The starting design is a 66-residue minibinder with two helices joined by a loop, set against a cyclic nucleotide-binding domain-containing protein from Epsilonproteobacteria. All structures and binding effects described here are computed, not measured.

Target sequence: MENPIFEGLNEEEKRSFLSLFTKKEVQKGDVIKQEGDRLKKGFFLENGRLVVKKHSSEGEIEVATISDSSLFFSLTCLVDGGKSLTTVEAQENSTILEISQKEFFAFCQKNPATGVKILKNITLLLAKYLRKSDEKIVQMYKTLEEVL

Starting design: MRRPLSPEQEERLYRVVRELFVALGHHELVHIDIGADDDIEPSPAFIAEMNREADKAVDRFLARRR

In silico complex, binder last:
Amino acid sequence: MENPIFEGLNEEEKRSFLSLFTKKEVQKGDVIKQEGDRLKKGFFLENGRLVVKKHSSEGEIEVATISDSSLFFSLTCLVDGGKSLTTVEAQENSTILEISQKEFFAFCQKNPATGVKILKNITLLLAKYLRKSDEKIVQMYKTLEEVL
Amino acid sequence: MRRPLSPEQEERLYRVVRELFVALGHHELVHIDIGADDDIEPSPAFIAEMNREADKAVDRFLARRR
Repeated sequence: MENPIFEGLNEEEKRSFLSLFTKKEVQKGDVIKQEGDRLKKGFFLENGRLVVKKHSSEGEIEVATISDSSLFFSLTCLVDGGKSLTTVEAQENSTILEISQKEFFAFCQKNPATGVKILKNITLLLAKYLRKSDEKIVQMYKTLEEVL
Repeated sequence: MRRPLSPEQEERLYRVVRELFVALGHHELVHIDIGADDDIEPSPAFIAEMNREADKAVDRFLARRR
């Protein structure tokens, strides 16, 4: 199983961390994460296909379809317990792994060397998404200057 | 005192704001909230919704300038 959050972990560290997760088999249509919920959980998509949905004035709409064998998702809900902005639903039978915020931080406290590596990797991933957001804003700003 | 935009400027404004709403909305919901990466394309339904919201924002902006 490959994922950026495991960068720099040896097999024992990876196994120890993964042992915290609860494995769940979900069927097409099962809701994994509901818009508006404060789950304080993270999820690992081991295999399958997810659809991301959001409620709008036109009813519930599909935002995107995700099929990634090894996606670790809902990082913000895991880290700070924020509200989920979307509903995530299985589009086909899938296997997910689930970890609570409490278990995650307790693991990092008891295993600080491993915990620091995982927190560093999560931080780098979130920084990547922040830079992508900044790049999109700059591109749009330049386009607006050309129009006005 | 504010000068009206030309029809060509208004059309470009709608186009740019639509692109902004799609790009930022997709990023917020797919990259940040979910944490999915790379070449995930926004669904046609999402694009249509973002275009409607963008048009409303531009409509309000133009109405205030009149």

The binder's first helix lies along the target's C-terminal helical stretch, placing Arg12, Val16 and Leu20 against target Val147, Thr143 and Met140. Further along, binder Leu29 and Asp33 meet target Leu85 and Thr86, and Ile34 rests on target Val52. In the binder's loop, Ser43 pairs its backbone with that of target Val63, and Phe46 of the second helix leans on the same valine.

## Round 1

What does H26F/N51H, with a mutation in each helix, do to binding?

Prediction: H26F/N51H is predicted to bind more tightly and becomes the parent sequence, on which further mutations are made. His26 has no lasting partner, whereas Phe26 lies against target Val63 and Ala64, a nonpolar strand surface suited to a phenyl ring. Position 51 makes no stable contact before or after, so Phe26 is the likelier cause, although it is not tested alone.

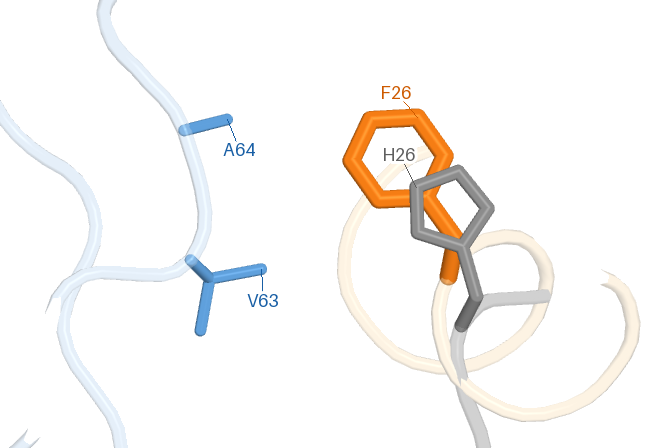
H26F beside target Val63 and Ala64, with the old side chain gray, the new one orange and target residues blue. Throughout, dashed lines are the polar contacts of just the one model drawn; the text follows the consensus of the predictions, so the two can differ.

## Round 2

How does I34M/F46A compare with the parent sequence?

Prediction: I34M/F46A comes out behind in the prediction and is dropped. Met34 keeps target Val52 and Phe73 and reaches Ile66 and Val88, but loses the backbone hydrogen bond to target Ser74. Ala46 still touches target Val63 but gives up its backbone bond to Glu62. Binder Asp33 also lets go of the backbone of target Leu85 and Thr86. The lost hydrogen bonds may outweigh the added packing, though neither mutation can be blamed separately.

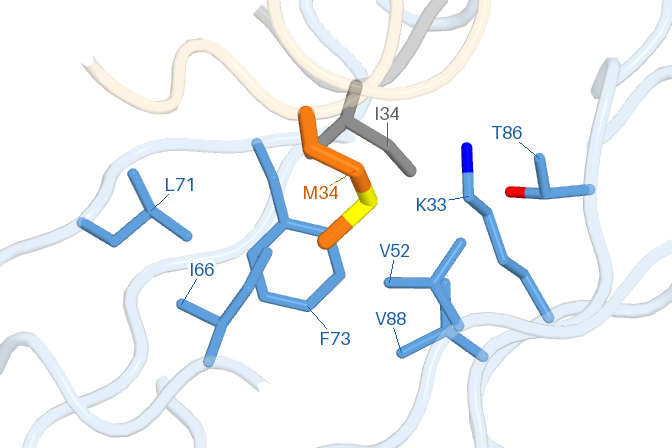
I34M among target residues including Val52, Ile66, Phe73 and Val88.

## Round 3

What follows when V30R puts a long, charged side chain in the first helix?

Prediction: V30R is predicted to bind more weakly, so Val30 stays. The valine grazes target Val63 and Ala64, while arginine finds no stable partner. Binder Ile32 and Asp33 gain contacts, but Phe26 loses target Val63 and Ile34 loses target Phe73. A bulky charge may unsettle this nonpolar packing.

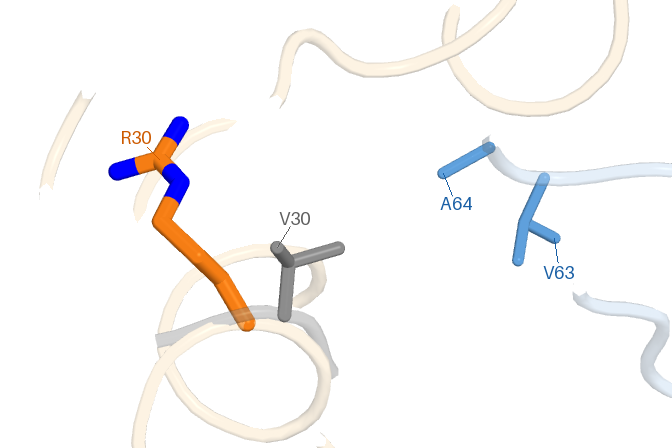
V30R near target Val63 and Ala64.

## Round 4

Does A36V, a larger side chain in the binder's loop, change anything?

Prediction: A36V leaves predicted binding about the same and is not kept. Valine rests on target Leu71 just as alanine does, so the extra bulk finds no new partner. Its backbone hydrogen bond to target Tyr129 disappears, while binder His27 gains contact with target Lys136.

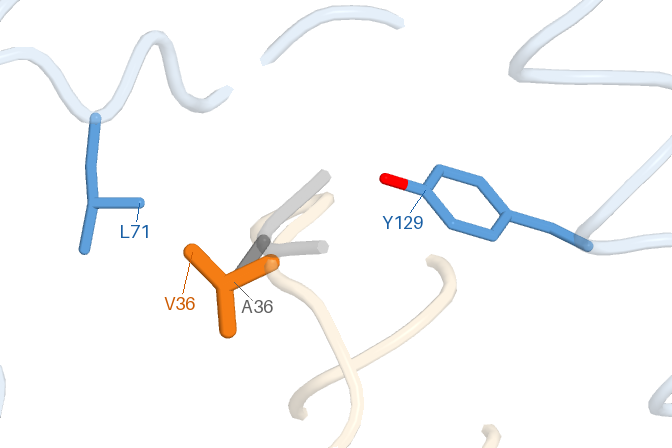
A36V with target Leu71 and Tyr129.

## Round 5

What happens when L20G removes a side chain from the first helix?

Prediction: L20G comes out ahead in the prediction and joins the parent sequence. Leu20 presses against target Met140, which glycine only brushes. Binder His27 gains a hydrogen bond to the backbone of target Ser133 and contact with target Lys136, which binder Ala23 loses. The helix may settle differently without the leucine, but glycine usually costs both packing and helix stability, and the contacts do not fully explain the gain.

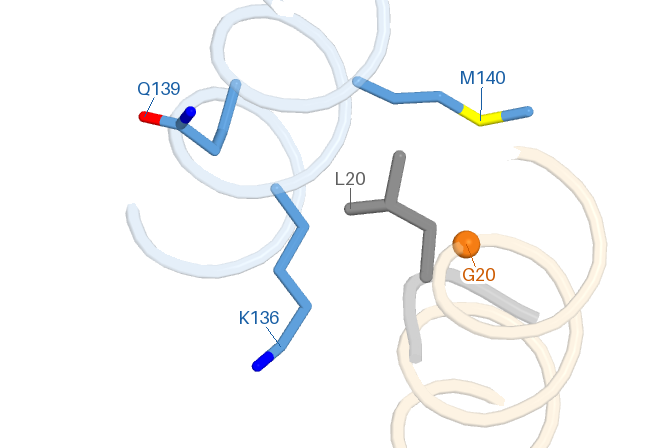
L20G with target Lys136, Gln139 and Met140.

## Round 6

How does L62I, which moves a branch point in a side chain of the second helix, fare?

Prediction: L62I is level with the parent sequence in the prediction and is set aside. Neither isomer holds a contact with the target. A salt bridge appears between binder Asp37 and target Lys132, without evident benefit.

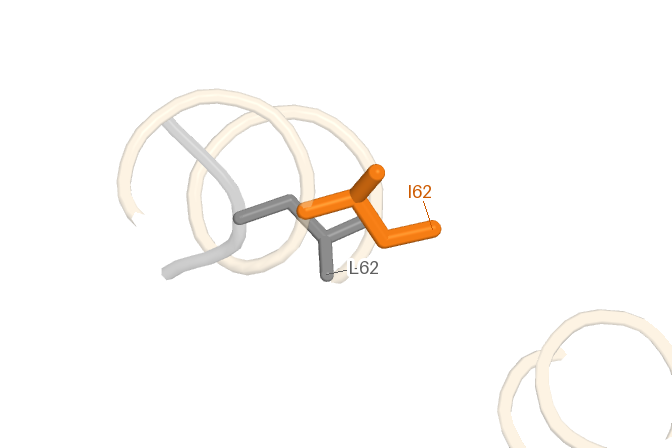
L62I, with no target residue close enough to draw.

## Round 7

What is the combined effect of E19R/F21A/I34V?

Prediction: E19R/F21A/I34V is predicted to bind about as tightly as the parent sequence, which stands. Arg19 gains a glancing contact with target Thr143, and Ala21 loses one with target Met140. The shorter Val34 no longer reaches target Phe73 but retains Val52 and the backbone bond to Ser74. The individual effects could be small or could cancel.

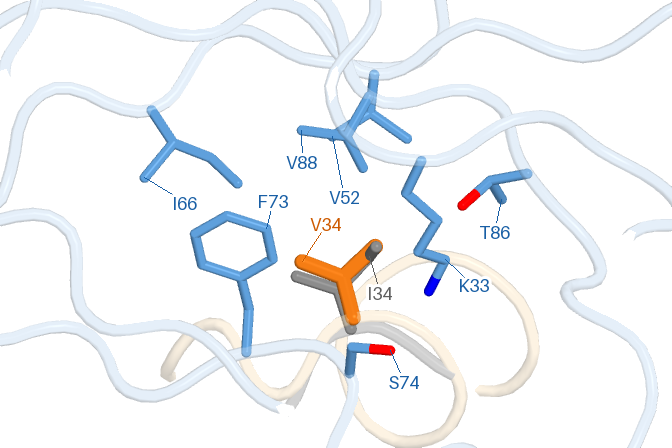
I34V among target residues including Val52, Phe73 and Ser74.

## Round 8

Does the charge reversal R15E in the first helix matter?

Prediction: R15E makes no clear difference to predicted binding and is not adopted. Neither residue engages the target steadily, which probably explains why either charge is tolerated. Binder Leu24 picks up contact with target Ile137.

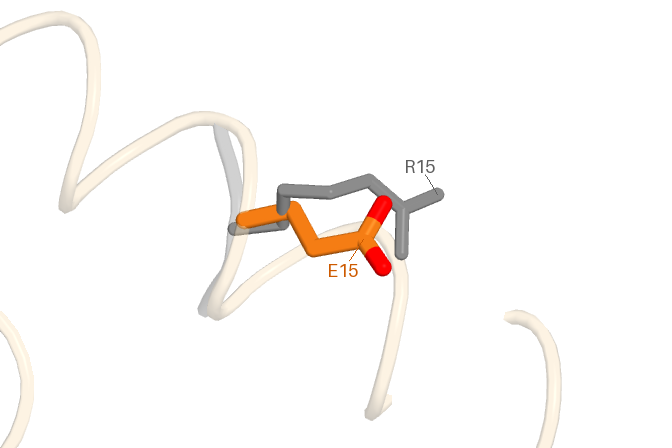
R15E, with no target residue within drawing range.

## Round 9

How does the complex respond to L29G/D33V/F61K?

Prediction: L29G/D33V/F61K falls far behind in the prediction and is discarded. The variant cannot be placed reliably on the target, so only the old contacts offer clues. Leu29 nestles among target Lys54, Val63, Leu85 and Thr86, packing that glycine cannot supply. Binder Asp33 forms a salt bridge with target Lys33 and hydrogen bonds with Leu85 and Thr86, which a valine side chain cannot make. Phe61 offers target Leu148 a nonpolar face, where lysine brings a charge. Any of these changes could contribute.

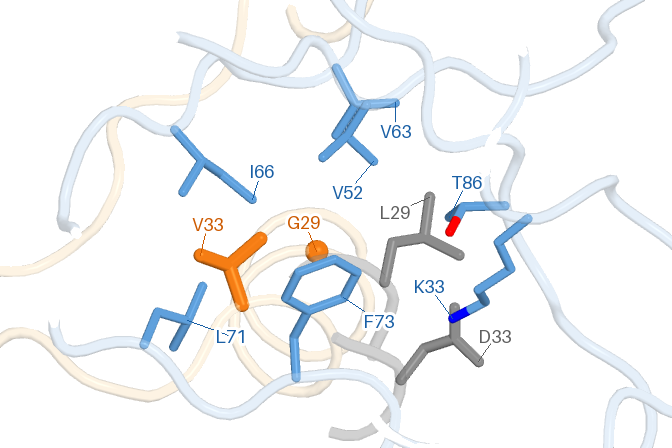
D33V and L29G, with the variant laid onto the parent's pose, near target residues including Lys33, Val63 and Thr86.

## Round 10

What does lengthening an acidic loop residue through D38E do?

Prediction: With D38E, predicted binding is essentially unchanged, and Asp38 stays. Either acid forms a salt bridge with target Lys132, whose flexible side chain can presumably accommodate the difference in length.

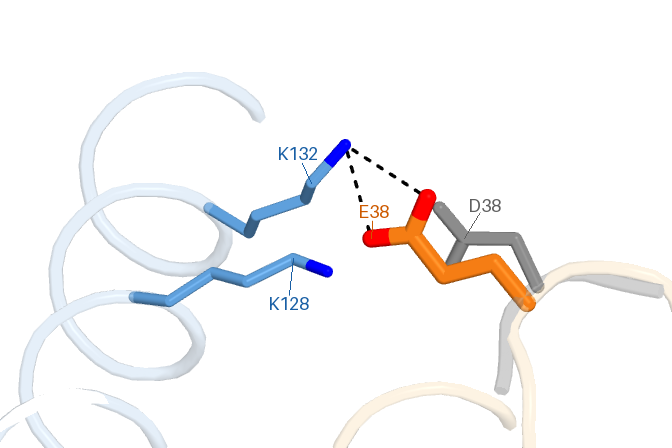
D38E with target Lys128 and Lys132.

## Round 11

How does S43K, a positive charge beside target Glu62, affect binding?

Prediction: S43K roughly ties with the parent sequence in the prediction and is not retained. Serine hydrogen-bonds to target Glu62 and the backbone of Val63. Lysine trades these bonds for a salt bridge to Glu62 and added packing on target Val63 and Ala64, apparently an even exchange. The backbone-to-backbone bond with Val63 survives.

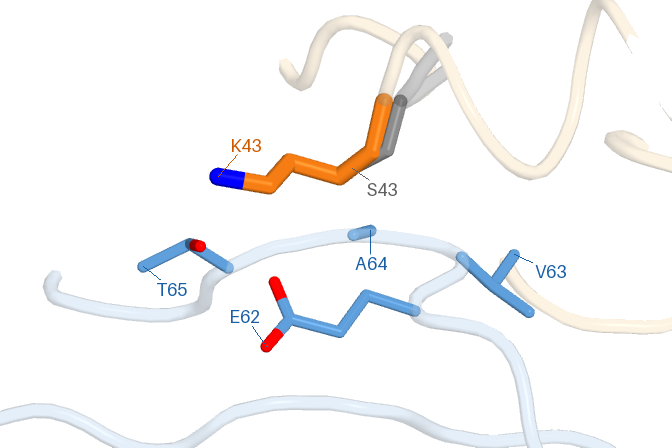
S43K along target Glu62, Val63, Ala64 and Thr65.

## Round 12

What comes of L5I, near the binder's N-terminus?

Prediction: L5I is expected to bind much like the parent sequence, so Leu5 remains. Leucine sits against target Leu148, while isoleucine only skims it, suggesting that a close fit here matters little. Binder Glu49 also drifts near the like-charged target Glu58, at no clear cost.

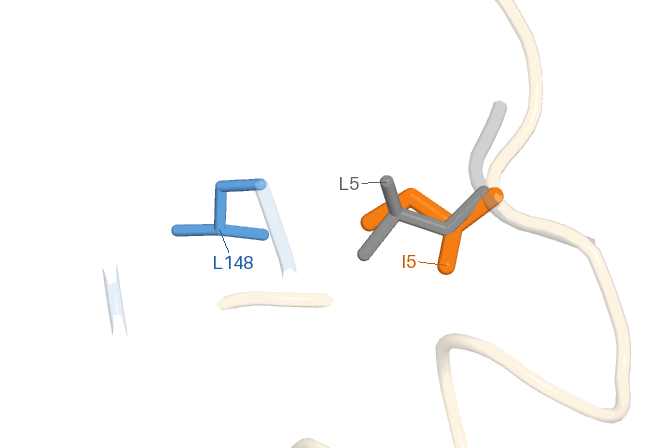
L5I beside target Leu148.

## Round 13

Where does A23D/I34V/A36G stand against the parent sequence?

Prediction: A23D/I34V/A36G is predicted to bind more tightly, and all three mutations are carried forward. Ala23 hardly reaches target Lys136, whereas Asp23 lies against it and forms a salt bridge. Val34 preserves the contacts with target Val52, Phe73 and Ser74. Gly36 loosens the packing on target Leu71, and binder His27 and Gly35 lose hydrogen bonds to the target's Ser133 backbone and Tyr129, respectively. The new charge pair is a plausible source of the gain, but no variant isolates it.

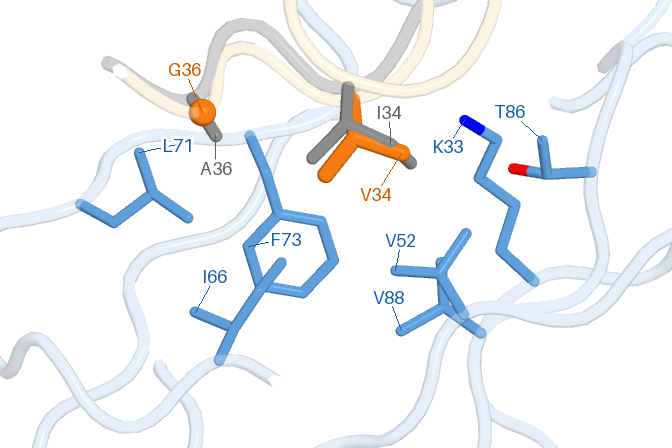
I34V and A36G among target residues including Val52, Leu71 and Phe73.

## Round 14

How does D38E/L62I behave in this parent sequence?

Prediction: D38E/L62I comes out about even in the prediction and is left out. Glu38 maintains aspartate's salt bridge to target Lys132, and binder position 62 still lacks a partner. This agrees with each mutation's earlier result alone.

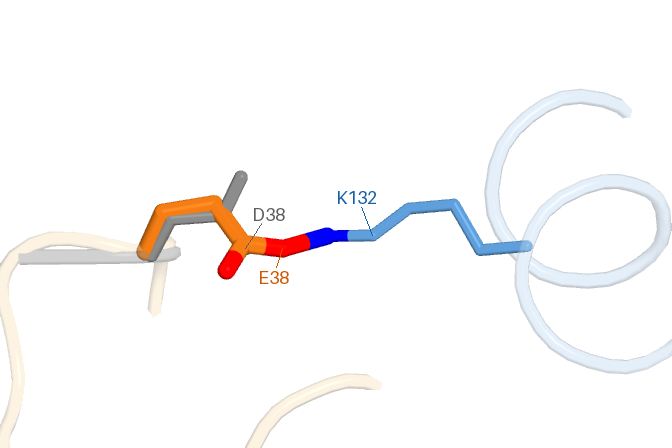
D38E beside target Lys132.

## Round 15

What does an extra carbon in the first helix, from V16I, do?

Prediction: V16I brings no appreciable change in predicted binding, and Val16 is retained. Valine already covers target Thr143 and Leu144, and isoleucine extends to Val147. That target residue has other binder side chains against it, so further coverage may add little.

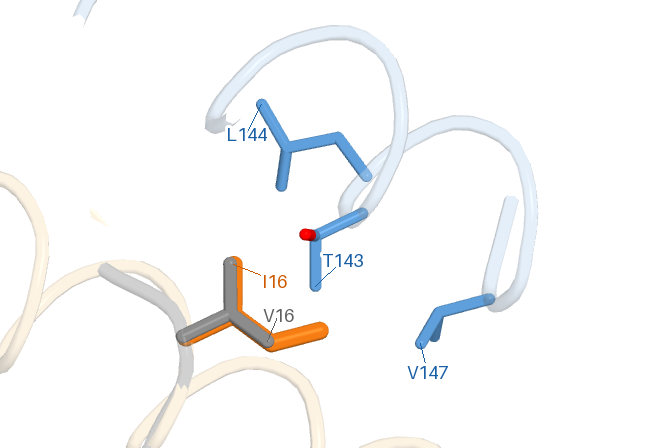
V16I against target Thr143, Leu144 and Val147.

## Round 16

What happens with the pairing V16I/D38E?

Prediction: V16I/D38E is neither ahead nor behind in the prediction, and the parent sequence stands. Ile16 again adds target Val147, and Glu38 again takes over the bridge to target Lys132. Nothing suggests that they reinforce each other.

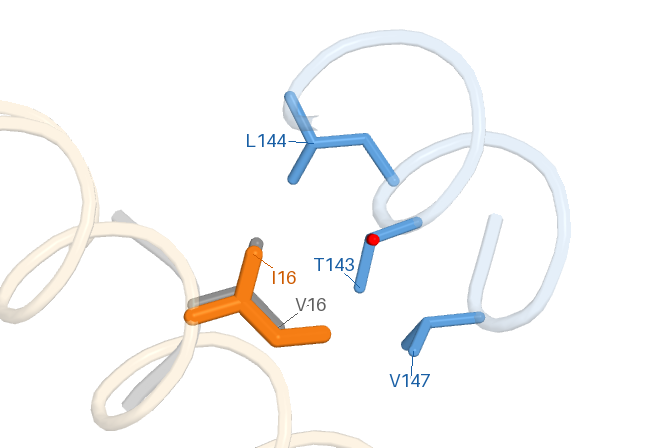
V16I with target Thr143, Leu144 and Val147.

## Round 17

What results from D33L/S43D, which removes one aspartate and introduces another?

Prediction: D33L/S43D is predicted to bind far more weakly and is rejected. Leu33 lies against target Ile66 and Phe73, abandoning aspartate's polar network with target Lys33, Leu85 and Thr86. Neighboring Val34 loses target Val52 and Ser74. Asp43 keeps the backbone pairing with target Val63 but puts a negative charge next to Glu62. Both the lost network and the repulsion may hurt, and their shares cannot be separated.

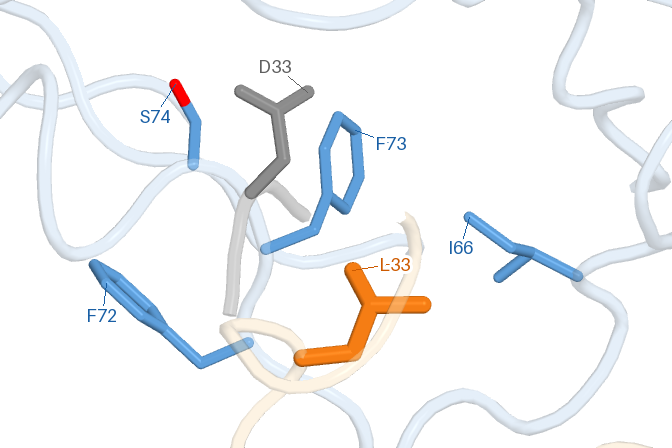
D33L, with the old binder laid onto the new pose, near target Ile66, Phe72, Phe73 and Ser74.

## Round 18

What does D38E do alone in the current parent sequence?

Prediction: D38E leaves the predicted strength of binding about where it is and is not kept. Glutamate bridges to target Lys128 as well as aspartate's partner, Lys132. Salt bridges to flexible lysines often compete with water, which may be why the addition counts for little.

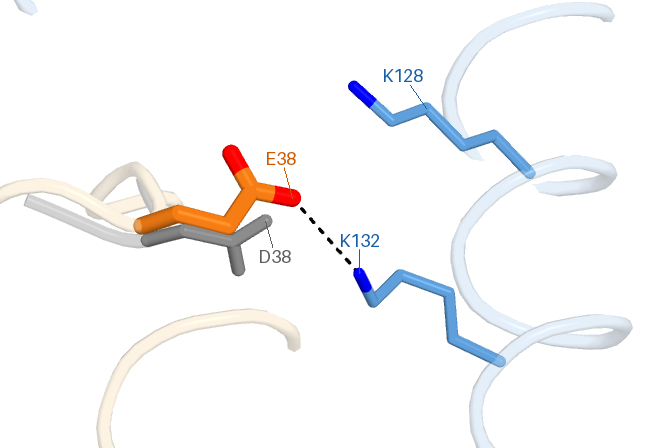
D38E near target Lys128 and Lys132.

## The resulting design

The best design overall carries L20G/A23D/H26F/I34V/A36G/N51H, from rounds 1, 5 and 13. It comes out far ahead of the starting design in the prediction, and its interface is modelled with confidence.

Final sequence: MRRPLSPEQEERLYRVVREGFVDLGFHELVHIDVGGDDDIEPSPAFIAEMHREADKAVDRFLARRR

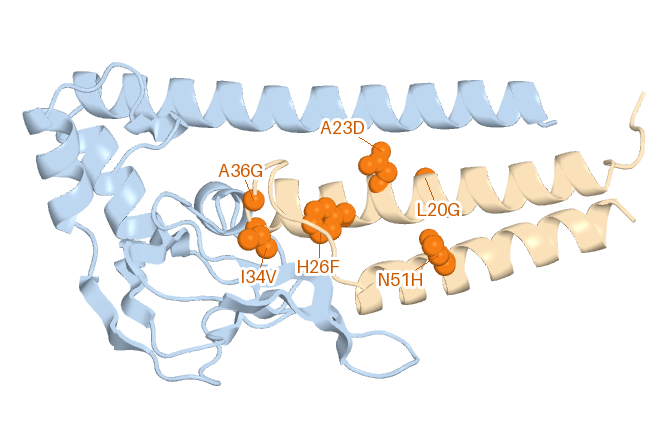
The final complex, with the target pale blue, the binder pale orange and side chains that differ from the start as orange spheres.

## What this target wants

The predictions favor an aspartate at binder position 33, bonded to target Lys33, Leu85 and Thr86, with nonpolar side chains around it. Leu29 covers target Leu85 and Thr86, Phe26 lies on target Val63 and Ala64, and valine or isoleucine at 34 meets target Val52 while keeping the backbone bond to Ser74. Binder Ser43 and Phe46 hold the target strand at Glu62 and Val63, with lysine also tolerated at 43.

Along the target's helical stretch, the favored designs have valine or isoleucine at 16, glycine rather than leucine at 20, and His27 against target Tyr129 and Ser133. Acids face the target's lysines: Asp23 for Lys136, and either aspartate or glutamate at 38 for Lys132.

The predictions argue against arginine at 30. They also caution against a nonpolar residue at 33, present in both of the largest setbacks, though always alongside other mutations. Binder Gly29, Met34, Asp43, Ala46 and Lys61 are likewise suspect only as parts of combinations. Extra nonpolar contact is not favored when it comes with the loss of the hydrogen bonds around binder positions 33 and 34.